Nanobody mutations against a bacterial AlpA family phage regulatory protein

A helical glutamate, set among hydrophobic side chains, marks the site on the target, a bacterial AlpA family phage regulatory protein.

Target sequence: MKQHQAPIPVHGLLRLPQVLSMILISKSAWWEGCRTGRYPKPVKLGPRTTVWRAEDIAAFIENLGRQGENHE

Starting nanobody (VHH): EVQLLESGGGEVQPGGSLRLSCAASGFTSITLATSWYRQAPGKQREWVSVILPGDIAVYAESVKGRFTISRDNAKNTLYLQMSSLRAEDTAVYYCAKVTYDGGRYYRYWGQGTLVTVKP

The two are predicted to dock like this:
């Protein structure tokens, strides 16, 4: 895995402030859910750089909306 | 009352292009996602694309590079530009919106618009 390893694509990676603004869940609740597996697992780009794939956040939001369909 | 109204469907030959529109009205709650889904005959509805806050677009693998989602906030309209269409893209295409209000998340659907890619 050391030869020309492709970097994780920067496009579609979201930092914590972006994620929190999209989902309206508190910071502490978000981290707890990530830890327990209820919410998407983050990607570590470095020791102090944690991001989420936009695809995973999108899927998560779509699932939240599906739970709310009972109000049609 | 909230409404999503799709348009732009039709018949097209393989390799062709179509642009779908979804006009939104009556929405006052915070929007978290505006999406396209599709349902082919005899299949379950599947997700196609979503636009998130900050104009972050995400696509299903089967449509990446061929479909482009966009929106015009002044017209409250979501678009799906489809190109390089294939027979397997034949489906009823639905617009959907996820909102947040009063601590709850809601999803709303349009009526759908039919896209037929001729063999």
């Amino acid at each position: 895995m050391k030869q020309h390893q492709a970097p994780i694509p920067v496009h579609g990676l979201l930092r914590l402030p972006q994620v929190l603004s999209m989902i309206l869940i508190s910071k502490s609740a978000w981290w707890e859910g990530c830890r327990t597996g209820r919410y998407p697992k983050p990607v570590k780009l470095g020791p102090r750089t944690t991001v989420w794939r936009a695809e995973d956040i999108a899927a998560f939001i779509e699932n939240l909306g599906r739970q709310g369909e009972n109000h049609e | 009352e909230v409404q999503l109204l799709e348009s732009g469907g039709g018949e097209v030959q393989p390799g062709g292009s179509l642009r779908l529109s979804c006009a939104a009205s009556g929405f006052t709650s915070i929007t978290l996602a505006t999406s396209w889904y599709r349902q082919a005959p005899g299949k379950q509805r599947e997700w196609v694309s979503v636009i998130l806050p900050g104009d972050i677009a995400v696509y299903a693998e089967s449509v990446k590079g061929r479909f482009t989602i966009s929106r015009d906030n002044a017209k409250n309209t979501l678009y799906l530009q489809m190109s390089s269409l294939r027979a397997e893209d034949t489906a009823v295409y639905y617009c959907a919106k996820v909102t947040y209000d009063g601590g709850r998340y809601y999803r709303y659907w349009g009526q759908g618009t039919l896209v037929t890619v001729k063999p």

Numbering is sequential along each chain and follows no antibody scheme. The glutamate is target E62, initially hydrogen-bonded to binder S35 and Y37 and salt-bridged to binder R107. Every structure here, and every gain, loss or lack of change, is computed rather than measured. All mutations are in the binder. Each trial is compared with the parent sequence, the best design so far, and only mutations from favored trials carry forward.

1. L32F and R107E alter a CDR1 leucine resting on target L24 and the CDR3 arginine paired with target E62. Predicted binding is greatly reduced. No reliable pose emerges. Repulsion between glutamates is a plausible cause, though the larger ring at 32 may contribute.

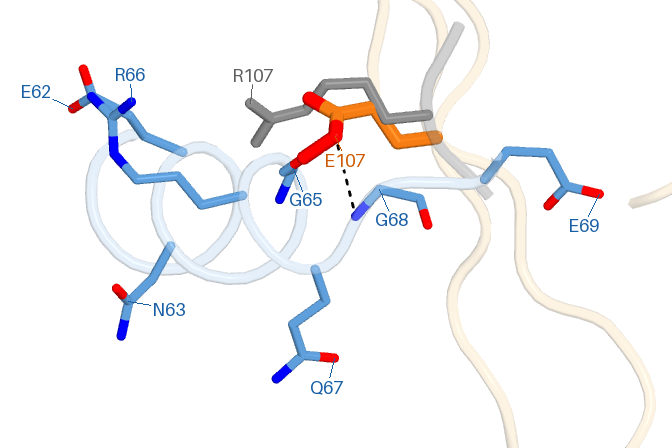
R107E, with the old side chain gray, the new one orange, and target residues including E62, R66 and E69 blue. Here and below, any dashes link polar atoms that lie close in one sampled model; the discussion ignores those that don't recur across predictions.

2. L52D replaces a CDR2 leucine lying against target M22 and A58, while R104L replaces a CDR3 arginine grazing target H71. The calculation strongly disfavors the pair and cannot place the binder with confidence. Burying a carboxylate against a nonpolar patch is probably costly.

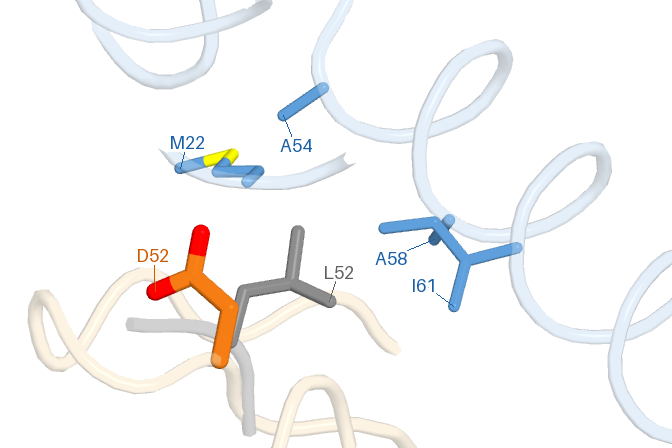
L52D laid onto the parent's pose, near target M22, A54, A58 and I61.

3. I56W and Y105W introduce tryptophans. In CDR2, I56 touches target L14 and M22; in CDR3, Y105 touches target L64 and hydrogen-bonds to the I23 backbone. Predicted affinity is lower. The pose shifts, with W56 on target H11 and G12, and W105 on target I23, Y39, F60 and L64. Binder S35 and Y37 lose their bonds to E62, perhaps the price of accommodating larger rings.

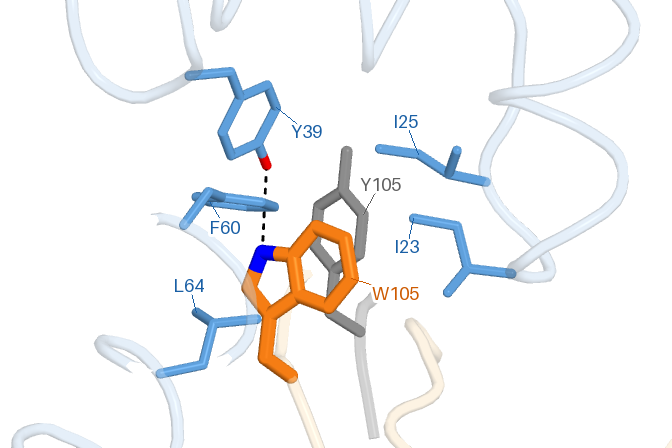
Y105W near target I23, Y39, F60 and L64, with the old binder laid onto the new pose.

4. A33G, G54F and V98K span all three CDRs. A33 brushes target I61, G54 has no stable partner, and V98 sits against target I61 and G65. The predicted effect is negative. In a shifted pose, F54 meets target S21, G33 has no steady contact, and K98 scarcely reaches target E62. Lysine seems to give up nonpolar packing without earning a salt bridge.

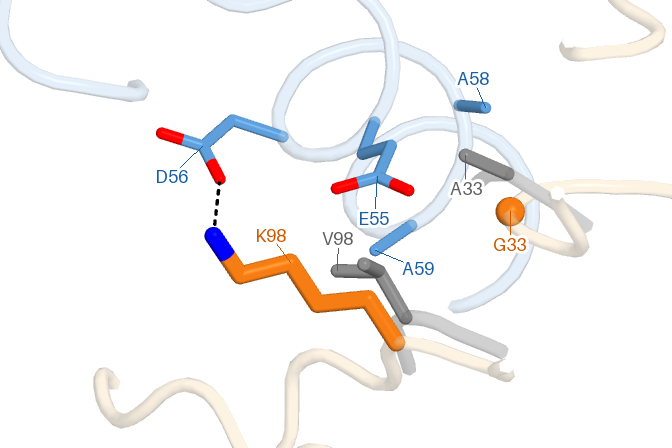
V98K and A33G with target E55, D56, A58 and A59, the old binder laid onto the new pose.

5. L52M and R107L change the leucine on target M22 and A58 and the arginine bridging to target E62. Predicted affinity is much lower, with no dependable pose. Leucine cannot form the salt bridge, which may matter, but its effect is not separated from methionine's.

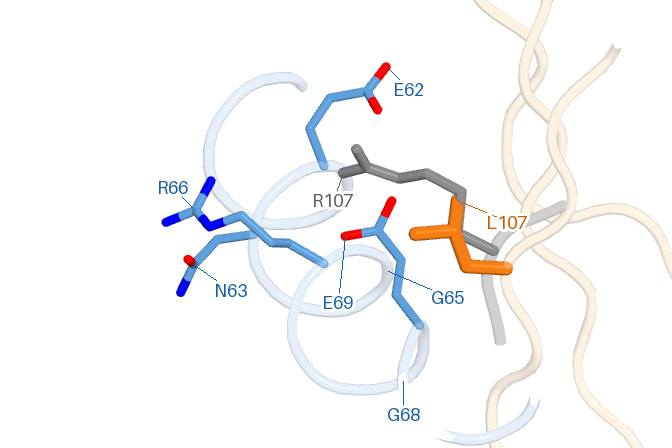
R107L laid onto the parent's pose, beside target E62, G65, R66 and E69.

6. L52W and R107N put a large ring and a short amide at those same contacts. The predicted effect is strongly negative, and the binder's placement is again uncertain. Tryptophan may crowd the patch, while asparagine lacks arginine's reach and charge.

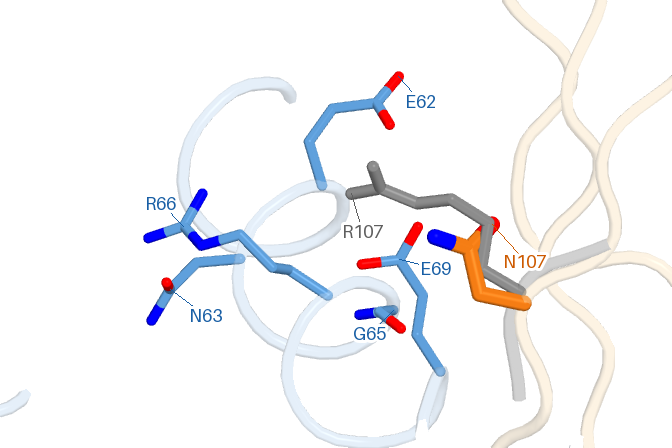
R107N laid onto the parent's pose, near target E62, R66 and E69.

7. I30Y, P53K and G54F alter a CDR1 isoleucine on target L24, a CDR2 proline on target M22, and the unengaged glycine beside it. Predicted binding is improved, and all three enter the parent sequence. Y30 keeps the L24 contact, adds M22 and hydrogen-bonds to the target backbone at S21 and M22. K53 stays on M22, and F54 covers target Q18 and M22. Fuller coverage of this helix end apparently outweighs losing the contacts of binder L32 with L24 and the hydrogen bond from binder W109 to target E69.

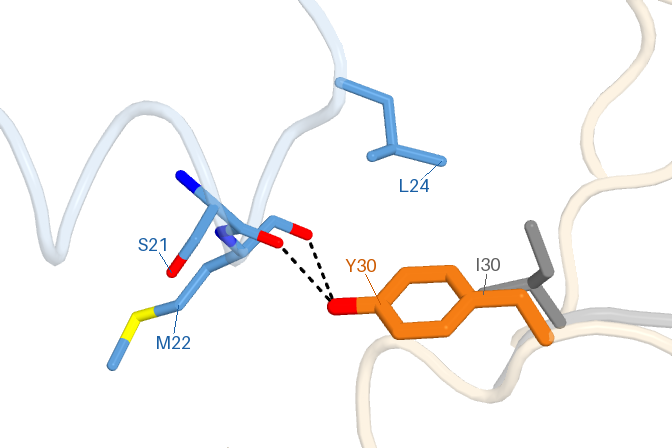
I30Y beside target S21, M22 and L24.

8. Y30I reverts the tyrosine bonded to the target backbone, and V58H replaces a CDR2 valine against target A54, E55 and A58. The combination is strongly disfavored by the calculation. H58 retains valine's neighbors, but I30 touches only target L24. The missing hydrogen bonds probably hurt, and histidine may fit less well than compact valine.

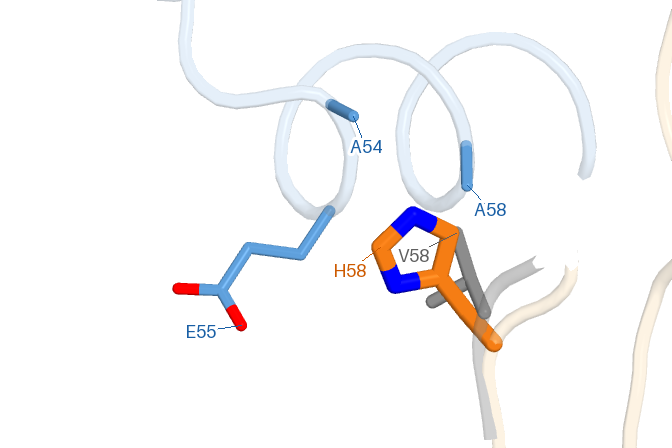
V58H beside target A54, E55 and A58.

9. Y30I now accompanies K53P and R104G. The old residues respectively bond to the target backbone, rest on target M22, and skim target H71 and E72. Predicted binding is reduced. P53 still meets M22, G104 has no lasting contact, and I30 again lacks the backbone bonds, a likely source of the loss.

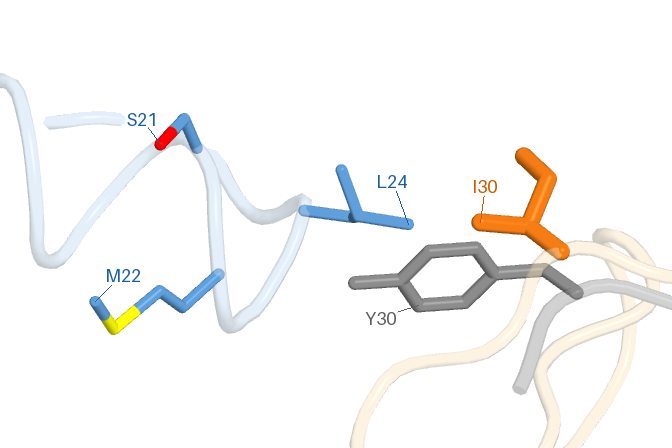
Y30I with target S21, M22 and L24.

10. K53I and V98A replace the lysine on target M22 and a valine now only grazing target G65. Predicted affinity is far lower. I53 meets target S21 and M22, while A98 has no steady partner. Binder F54 leaves Q18 and M22, and Y30 loses its bond to M22, suggesting that the branched residue at 53 disturbs its neighbors.

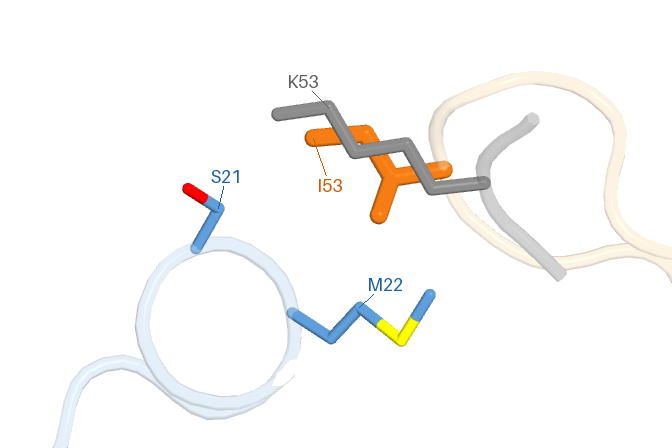
K53I next to target S21 and M22.

11. L32I, K53P and G102N change a leucine now on target I61, the lysine on target M22, and a CDR3 glycine without stable contacts. Predicted binding is sharply reduced. I32 touches target M22, L24 and I61, P53 keeps M22, and N102 stays free. However, Y30 loses its M22 bond, F54 leaves M22, and L52 leaves target A58. These indirect losses may outweigh the added packing.

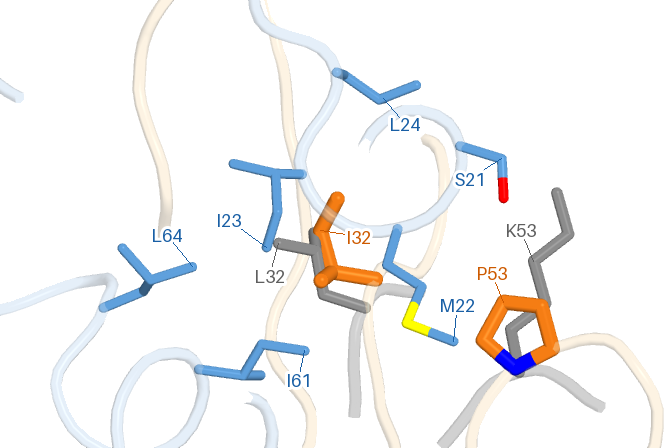
L32I and K53P with target residues including M22, L24 and I61.

12. A33G trims an alanine lightly touching target I61 and E62. R107K replaces the arginine that pairs with E62 but also lies near positively charged target R66. The calculation favors the pair, and both carry forward. K107 preserves the salt bridge and backbone bond to E62 and touches target G65; G33 grazes I61, and binder L52 gains packing there. Eased repulsion from R66 could explain the gain, though glycine may share the credit.

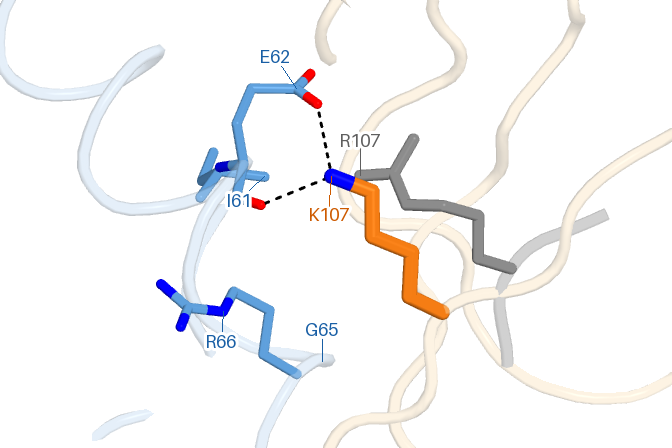
R107K among target I61, E62, G65 and R66.

13. L32Y and Y106H replace a leucine against target I23 and I61 and a CDR3 tyrosine skimming target G65 and G68. The predicted effect is large and negative. Y32 adds target M22, and H106 just reaches target N70. Binder V50, L52 and V98 lose contact with target E62, A58 and I61, respectively, as though the larger ring props the binder off the helix.

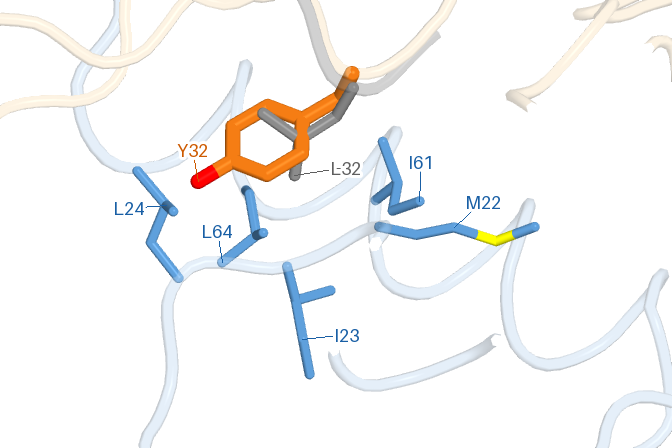
L32Y near target M22, I23, L24, I61 and L64.

14. V50H changes a CDR2 valine resting on target E62, and K107R changes the lysine salt-bridged to it. Predicted affinity is higher, and both join the parent sequence. H50 hydrogen-bonds to E62 and lies against target A58 and I61. R107 leaves E62, bonding instead to target N70 and pairing backbones with E69 and H71, while binder R104 forms a salt bridge with E69. Histidine may satisfy the glutamate and so free CDR3 to pair with the target's terminal strand, although neither mutation is tested alone.

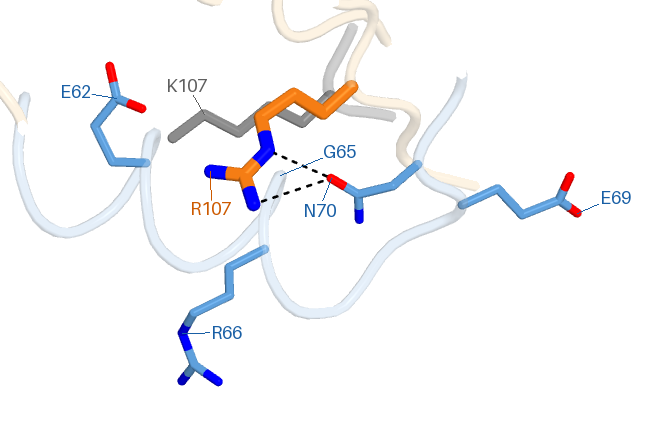
K107R with target E62, G65, R66, E69 and N70.

15. Y105Q and R107Y alter residues whose backbones pair with that strand; Y105 also touches target L64, and R107 target G65, R66 and N70. The calculation heavily disfavors the variant and yields no trustworthy pose. The original side chains may be needed to hold the backbones in register.

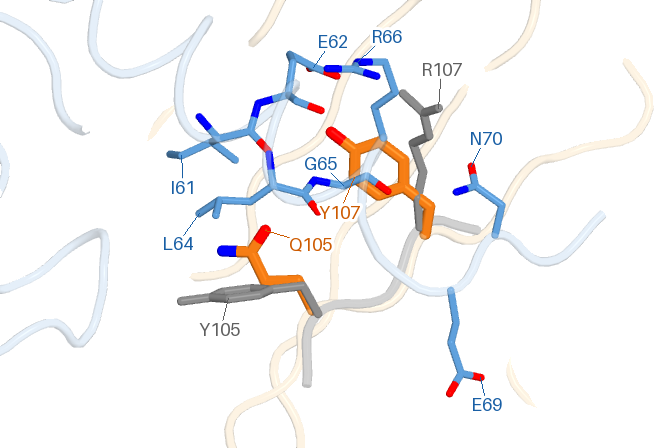
R107Y and Y105Q laid onto the parent's pose, near target L64, G65, R66, E69 and N70.

16. Y30F removes the hydroxyl from the tyrosine bonded to the backbone of target S21, and Y106P replaces the ring on target E69. Predicted binding is greatly reduced. F30 touches target M22 and L24 without that bond, and P106 has no stable contact. Binder R104, Y105 and R107 lose their polar links to E69. Proline probably distorts the strand pairing, compounding the missing hydroxyl.

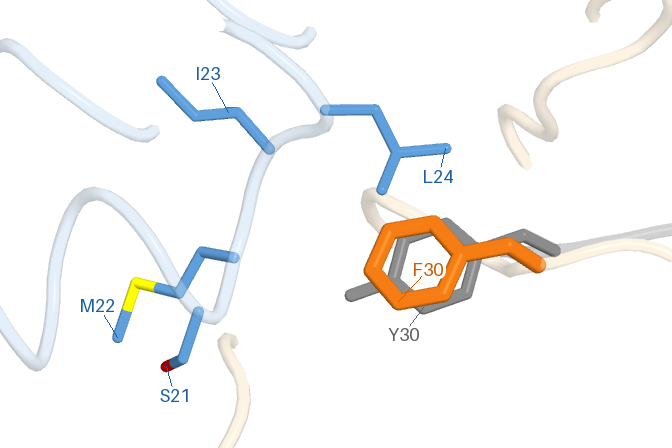
Y30F beside target S21, M22, I23 and L24.

The best design comes from trial 14 and carries I30Y, A33G, V50H, P53K and G54F, with arginine restored at 107. Its predicted binding is greatly improved over the start, and its interface is modelled with confidence.

Final sequence: EVQLLESGGGEVQPGGSLRLSCAASGFTSYTLGTSWYRQAPGKQREWVSHILKFDIAVYAESVKGRFTISRDNAKNTLYLQMSSLRAEDTAVYYCAKVTYDGGRYYRYWGQGTLVTVKP

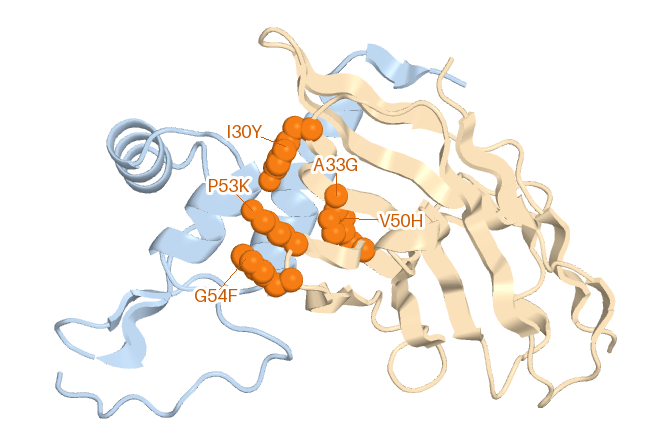
The final complex, with the target pale blue, the binder pale orange, and side chains that differ from the start as orange spheres.

The predictions favor a binder that engages three parts of this target. Around target E62, they favor hydrogen-bond donors, supplied by binder S35, Y37 and H50, with moderately sized nonpolar residues L32, L52, V58 and V98 along the same target helix. From target Q18 to L24, they favor binder Y30, which offers both a ring and a hydroxyl, together with K53 and aromatic F54 over M22. Along the target's terminal strand, they favor backbone pairing by binder Y105, R107 and W109, with Y106 and positively charged R104 against target E69.

The calculation disfavors variants with a neutral or acidic residue at binder position 107, aromatics at 32, replacements for L52 or V98, loss of Y30 or K53, or proline at 106. Because every trial combines mutations, these preferences for single positions remain inferences.